Q: The target is a secreted protein, or possibly one domain of it: MTGEGCEPDVPGAGGFVVDARDGRVGRVTGRSGPNLRLRPPGGGPEWDCPPEAVRPASPGVVLRARVTEINREGQLPR

The starting nanobody is: QVQLQESGGGLVQPGGSLRLSCAASGDFFSIDNVGWYRQAPGHQRELVAVKLNDGTTVYTESVKGRFTISRDNARKMVYLQMNSLKPEDTAVYYCNAIRFLSDYDPYDKERYWGQGTQVTVSS

Backbone model:
Amino acid sequence: MTGEGCEPDVPGAGGFVVDARDGRVGRVTGRSGPNLRLRPPGGGPEWDCPPEAVRPASPGVVLRARVTEINREGQLPR
Amino acid sequence: QVQLQESGGGLVQPGGSLRLSCAASGDFFSIDNVGWYRQAPGHQRELVAVKLNDGTTVYTESVKGRFTISRDNARKMVYLQMNSLKPEDTAVYYCNAIRFLSDYDPYDKERYWGQGTQVTVSS
Repeated sequence: MTGEGCEPDVPGAGGFVVDARDGRVGRVTGRSGPNLRLRPPGGGPEWDCPPEAVRPASPGVVLRARVTEINREGQLPR
Repeated sequence: QVQLQESGGGLVQPGGSLRLSCAASGDFFSIDNVGWYRQAPGHQRELVAVKLNDGTTVYTESVKGRFTISRDNARKMVYLQMNSLKPEDTAVYYCNAIRFLSDYDPYDKERYWGQGTQVTVSS
């Protein structure tokens, strides 16, 4: 069984995309009505991105975003 | 380098129209995105409209169907046609341009802002 019919399938954790309106990179965490909900890898509030502004993140962009997430997680207490 | 200058703001009654212009000088052809933001007193600057380098236009919900962004590369102009204006559209409107310095790294970008033009919608 797959989720291909319901939503884009990102193996394991949610994948990263680019909000082409301003170049913000975010991890897809879900939907908010017609929009994708995106989480900043460096922390801060999630935001909504219309699907027509969503662009793929290249492997280099994905790596940079994951490094940012990992560095932020390592800075948190415990 | 790109410099942006807005014009066309003013005082208008509800239901009226205005056309904002943004004149660019410098290397406008290298600009990927053009857009309009607005800021009302006591509020954060918000995106109104953006036109991407592939021609896609995106609008904030409150202006959809009333506002139209356009770009004229030959004249180095960006426009915002504003129809059916409402008091809640009252704000300073800023022209914005984004140049992405690398196709594979959206973090590598430059943003340019105009000085702003006041739009006041008052009954």

A: All structures and binding changes discussed here are computed predictions, not laboratory measurements.

Q: What happens when the binder takes V50Y and V58W in CDR2 together with R111Y in CDR3?

A: Predicted binding is greatly reduced. Originally both valines rest against the target's Arg21, Val58 also meets the target's Pro50, and Arg111 only grazes the target's Asp22. The variant cannot be placed reliably. Two aromatic rings may crowd Arg21, but no single substitution can be blamed. The starting design stays.

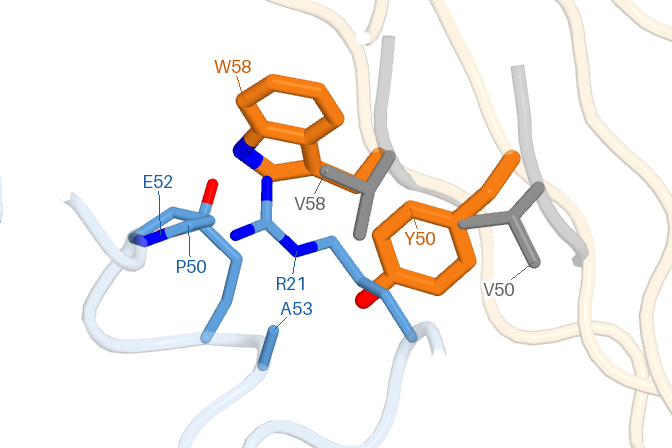
V58W and V50Y beside target Arg21, Pro50, Glu52 and Ala53, with old side chains gray, new ones orange and target residues blue. Only one of the repeated predictions is pictured each time, with dashes for its possible hydrogen bonds; the description keeps to bonds found in a majority of the models.

Q: What about L52F, in CDR2?

A: Predicted affinity is much lower, so it is dropped. The binder's Leu52 sits against the target's Ala20, and with phenylalanine no dependable binding arrangement emerges. The ring is probably too bulky for that spot.

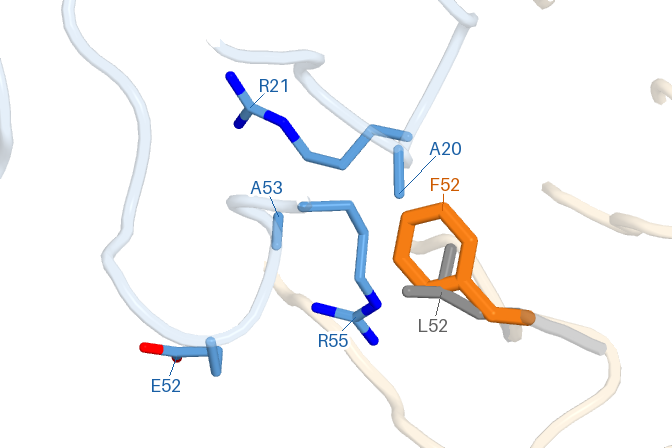
L52F overlaid on the earlier pose, near target Ala20, Arg21 and Arg55.

Q: And V58I, in the same loop?

A: Predicted binding is improved, making this the best design so far. Valine touches the target's Arg21 and Pro50, whereas isoleucine keeps Arg21 and trades Pro50 for Glu52 and Ala53. One extra carbon seems to fill the space better. The binder's CDR3 contacts shift too: Tyr104, for example, gains the target's Ala20, while Phe100 leaves the target's Asp22.

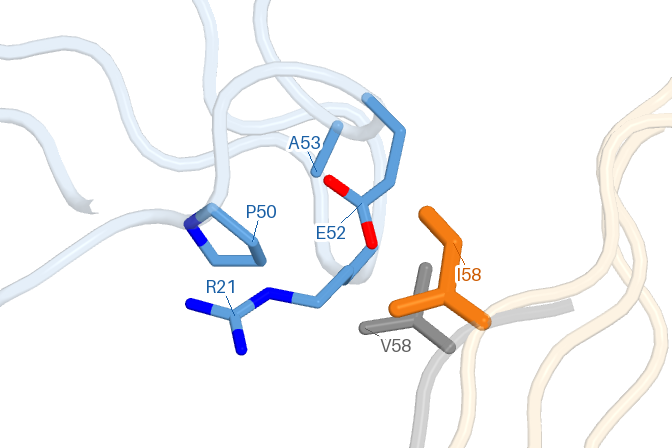
V58I with target Arg21, Pro50, Glu52 and Ala53.

Q: With Ile58 in place, what does V50D do in CDR2?

A: It sharply reduces predicted binding and leaves no trustworthy pose. An aspartate near the target's Arg21 might suggest a salt bridge, but the binder's Val50 supplies nonpolar packing there. Burying a charge without the geometry to pair it is costly, which may explain the loss. Valine stays.

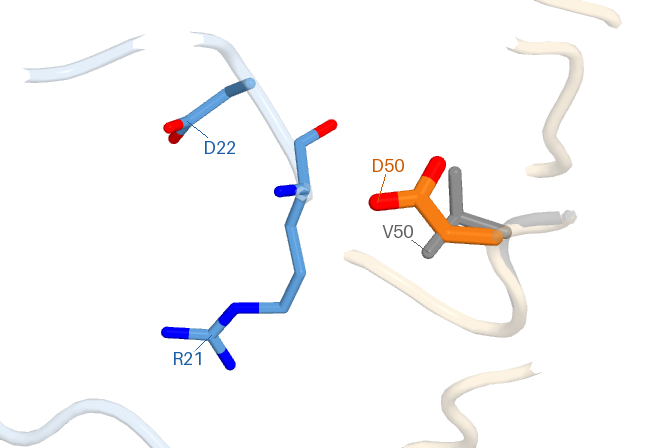
V50D overlaid on the earlier pose, beside target Arg21 and Asp22.

Q: How does F100S, in CDR3, fare?

A: Predicted affinity is far lower. The binder's Phe100 lies against the target's Gly23, where the lack of a side chain lets a ring approach the backbone. Serine makes no lasting contact, and other interactions disappear, including the hydrogen bond from binder Lys109 to the backbone of target Asp22. The ring, which is kept, may brace the whole loop.

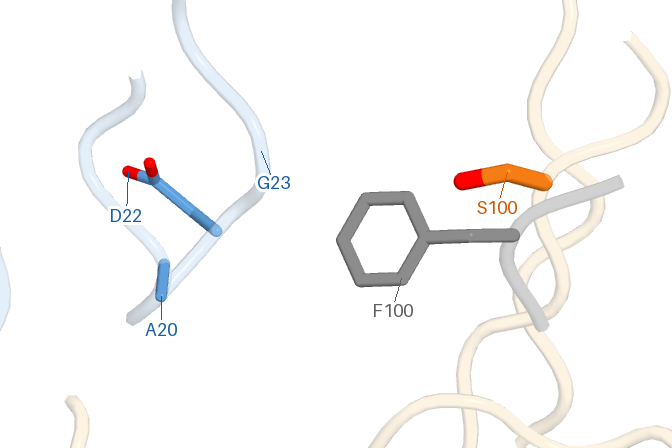
F100S near target Ala20, Asp22 and Gly23.

Q: What comes of Y107N, further along CDR3?

A: Predicted binding is essentially unchanged, so tyrosine remains. It covers the target's Val25, Val61 and Arg64, while asparagine merely brushes Gly23, Arg24 and Val25. Some neighboring contacts are lost as well, but new ones may compensate, such as binder Phe100 with target Asp22 and binder Pro106 with target Val18.

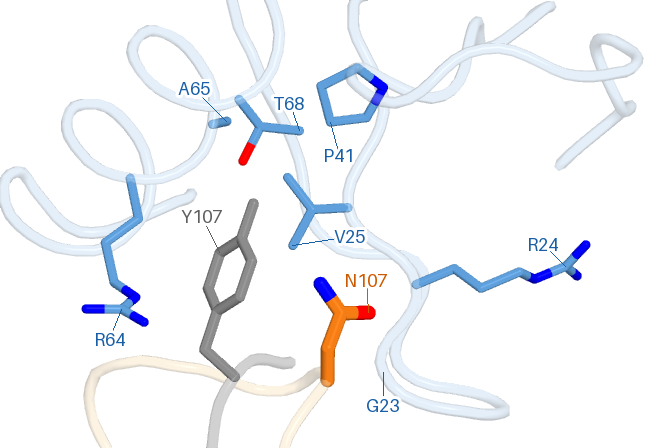
Y107N with target Gly23, Arg24, Val25 and Arg64.

Q: And P106D, next door?

A: Predicted affinity is higher, and this becomes the best design so far. Proline leans on the target's Val25 and Val61, whereas aspartate lies against Arg24. Opposite charges plausibly help, although the modelled contact is packing and not a salt bridge. The binder's Phe100 also regains target Asp22, and its Tyr104 reaches target Val18, though its Tyr107 loses target Val25.

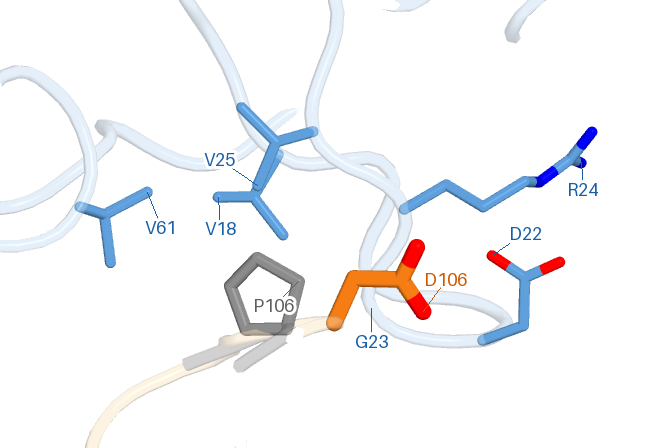
P106D among target Gly23, Arg24, Val25 and Val61.

Q: On the design carrying V58I and P106D, what does N53S do?

A: It leaves predicted binding about the same and is not adopted. Neither asparagine nor serine at this CDR2 position engages the target consistently, so there is probably little to gain or lose.

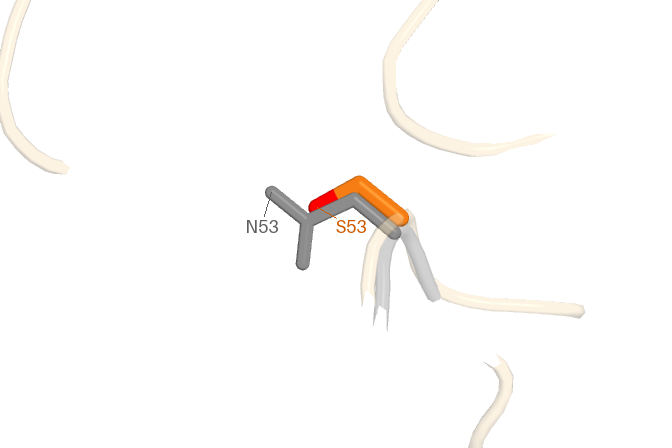
N53S, with no target residue close enough to be drawn.

Q: What about N33I, in CDR1?

A: Predicted binding is greatly reduced. The binder's Asn33 hydrogen bonds to the backbone of the target's Ala20 and Arg21. Isoleucine is similar in size but its side chain cannot form those bonds, a likely reason the variant finds no reliable placement. Asparagine is retained.

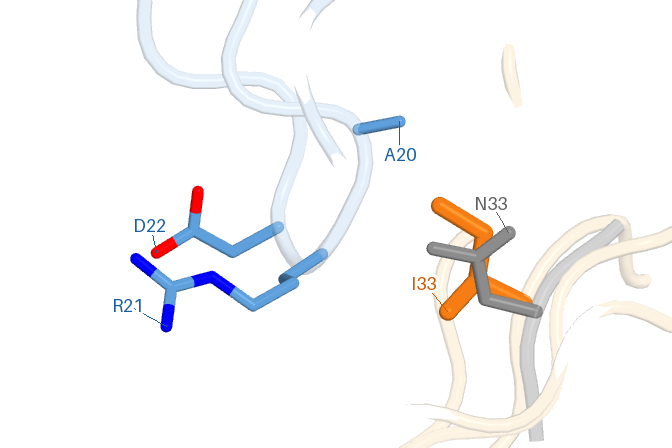
N33I beside target Ala20, Arg21 and Asp22.

Q: How does L52F behave in this newer background?

A: Predicted affinity is again much lower. Leucine's contact with the target's Ala20 gives way to an uncertain pose, so the substitutions adopted elsewhere do not appear to make room for the ring.

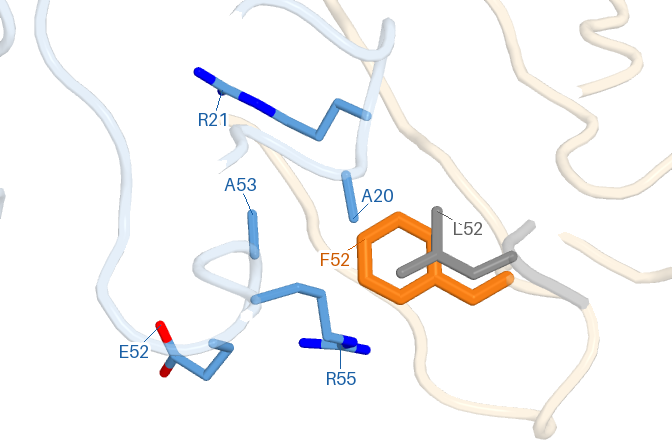
L52F near target Ala20, Arg21 and Arg55.

Q: And L52Y?

A: This also reduces predicted binding severely, and leucine stays. The complex is too uncertain to show what becomes of the contact with target Ala20. Adding a hydroxyl offers no rescue, which fits the idea that aromatic bulk is the trouble.

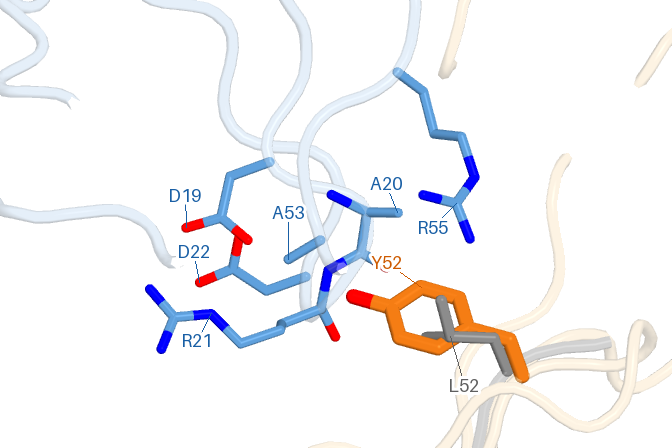
L52Y overlaid on the earlier pose, near target Asp19, Ala20, Arg21 and Arg55.

Q: What happens with F29S, N53S and Y104M together, one in each CDR?

A: Predicted binding is effectively unchanged, and the set is not carried forward. Binder positions 29 and 53 have no stable contact before or after. Methionine at 104 touches the same target residues as tyrosine, namely Val18, Ala20 and Arg55, suggesting that a flexible nonpolar chain can stand in for the ring.

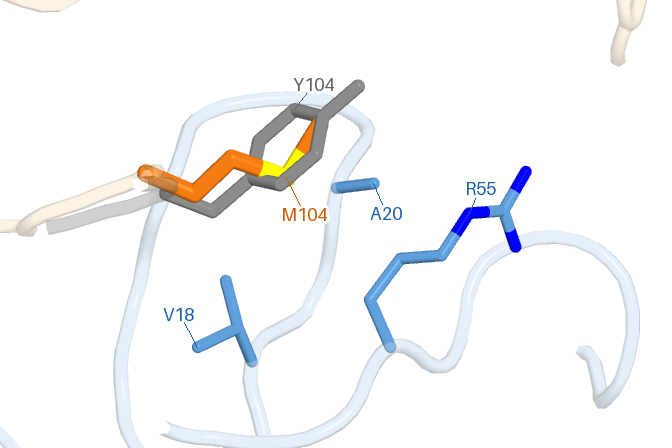
Y104M with target Val18, Ala20 and Arg55.

Q: What does D54W do in CDR2?

A: It makes predicted affinity far lower. The binder's Asp54 forms a salt bridge with the target's Arg55. Tryptophan still rests on that arginine but cannot pair with its charge, and binder Tyr104 loses target Val18. Packing seems a poor replacement for the ion pair, and aspartate stays.

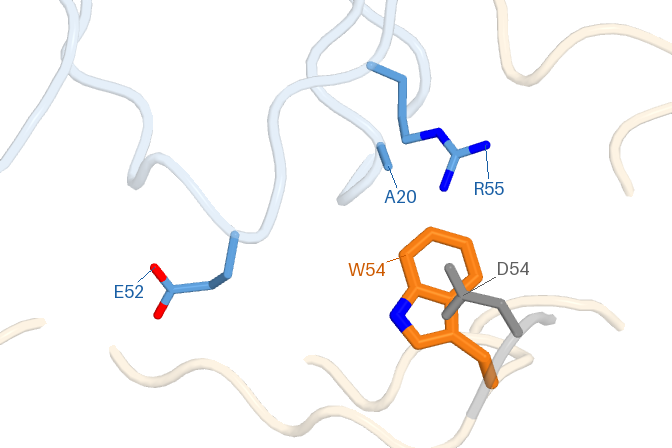
D54W beside target Ala20, Glu52 and Arg55.

Q: How about S102N, in CDR3?

A: There is no appreciable change in predicted binding, so serine remains. Neither side chain holds a contact with the target. A salt bridge appears between binder Asp108 and target Arg64, but it brings no evident benefit.

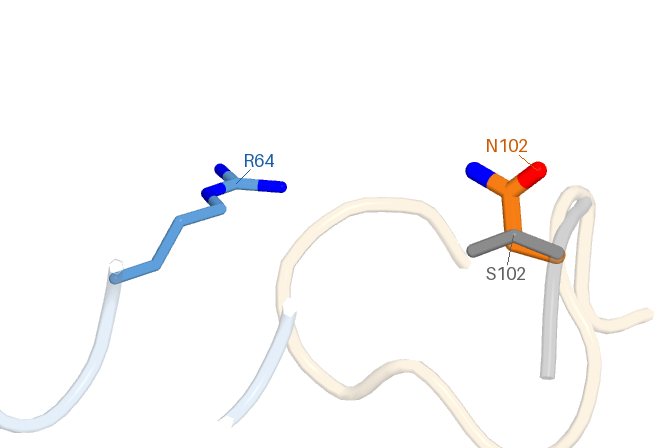
S102N with target Arg64.

Q: And T56R, in CDR2?

A: Predicted binding is reduced, and threonine is kept. It only skims the target's Glu52 and Arg55. Arginine adds a hydrogen bond to the backbone of Glu52, but brings its positive charge close to Arg55. That repulsion probably outweighs both the bond and the new packing of binder Tyr107 against target Val25 and Ala65.

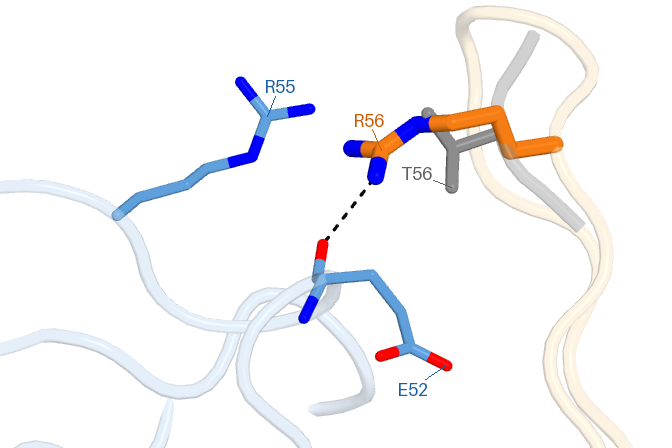
T56R near target Glu52 and Arg55.

Q: What does L52V give?

A: Predicted affinity is about the same, so leucine stays. Valine preserves the contact with target Ala20, suggesting that this position accepts a smaller aliphatic group where it rejects rings. Elsewhere, gains and losses may cancel: binder Thr56 hydrogen bonds to target Arg55 and binder Lys64 pairs with target Glu52, while binder Tyr104 slips off target Val18 and Ala20.

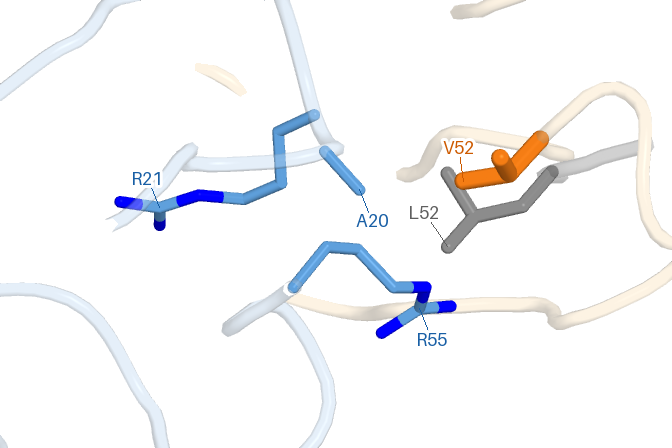
L52V with target Ala20, Arg21 and Arg55.

Q: What about L101P, Y104M and R111Q together in CDR3?

A: Predicted binding is improved, and all three enter the best design so far. Binder position 101 has no persistent contact either way, Met104 keeps tyrosine's contacts with target Val18, Ala20 and Arg55, and Gln111 gives up arginine's faint touch on target Asp22. These contacts do not explain the gain. Proline might stiffen the loop, but no substitution can be credited individually.

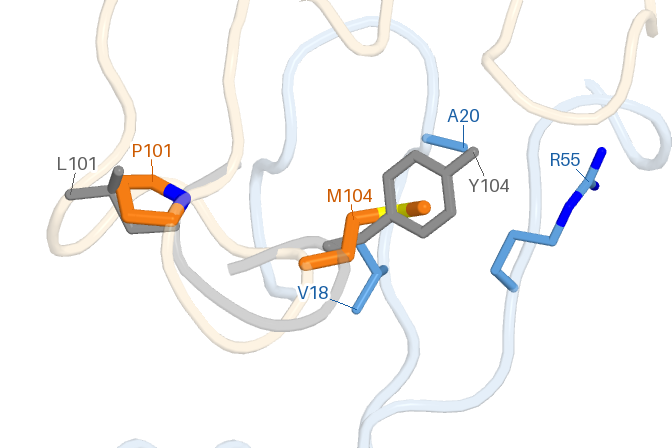
Y104M and L101P with target Val18, Ala20 and Arg55.

Q: From there, how does Y107I fare?

A: Predicted affinity is lower, so tyrosine is retained. The binder's Tyr107 lies against the target's Arg64, which isoleucine hardly reaches. A flat ring may suit arginine better than a branched hydrocarbon does. Still, asparagine is tolerated here in an earlier background, so the ring's value may depend on the surrounding loop.

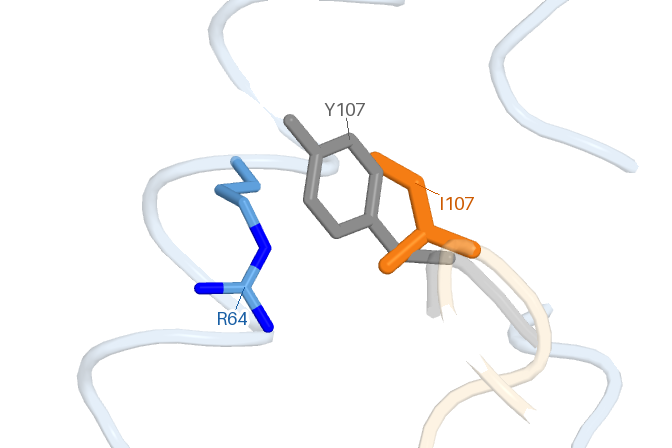
Y107I beside target Arg64.

Q: Which design is best overall?

A: The one carrying V58I, L101P, Y104M, P106D and R111Q. Its predicted binding is greatly improved over the start, and its interface is modelled with confidence. Its sequence is: QVQLQESGGGLVQPGGSLRLSCAASGDFFSIDNVGWYRQAPGHQRELVAVKLNDGTTIYTESVKGRFTISRDNARKMVYLQMNSLKPEDTAVYYCNAIRFPSDMDDYDKEQYWGQGTQVTVSS

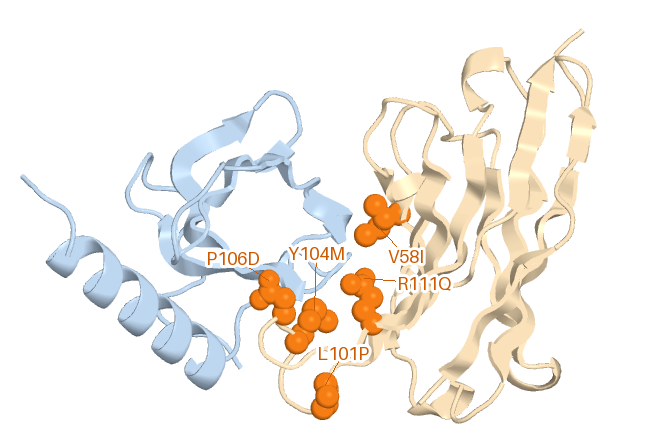
The whole final complex, with the target pale blue, the binder pale orange and side chains that differ from the start as orange spheres.

Q: What does this target want from a binder?

A: The predictions favor a close fit around the target's stretch from Ala20 to Arg24. Its backbone takes hydrogen bonds from the binder's Asn33 and Lys109 and from the main chain of Asp106. Around these, the binder supplies aliphatic packing through Leu47, Val50, Leu52, Ile58 and Ile98, plus the ring of Phe100. Isoleucine is preferred to valine at 58, and aspartate to proline at 106, while 52 accepts leucine or valine.

Beyond that stretch, they favor complementary charges: binder Asp54 with target Arg55, binder Asp105 with target Arg64, and binder Lys64 with target Glu52. The binder's Thr56 and Asp103 add hydrogen bonds to target Arg55 and Ser58, respectively. Methionine or tyrosine at binder position 104 covers target Val18, Ala20 and Arg55, and binder Tyr107 supports target Arg64.

On the binder, the predictions argue against aromatic rings at 52, aspartate at 50, tryptophan at 54, arginine at 56, serine at 100 and isoleucine at 33 or 107, as well as the combination of aromatics at 50, 58 and 111. Positions 29, 53 and 102 make no steady contact and appear to tolerate the small polar replacements tried.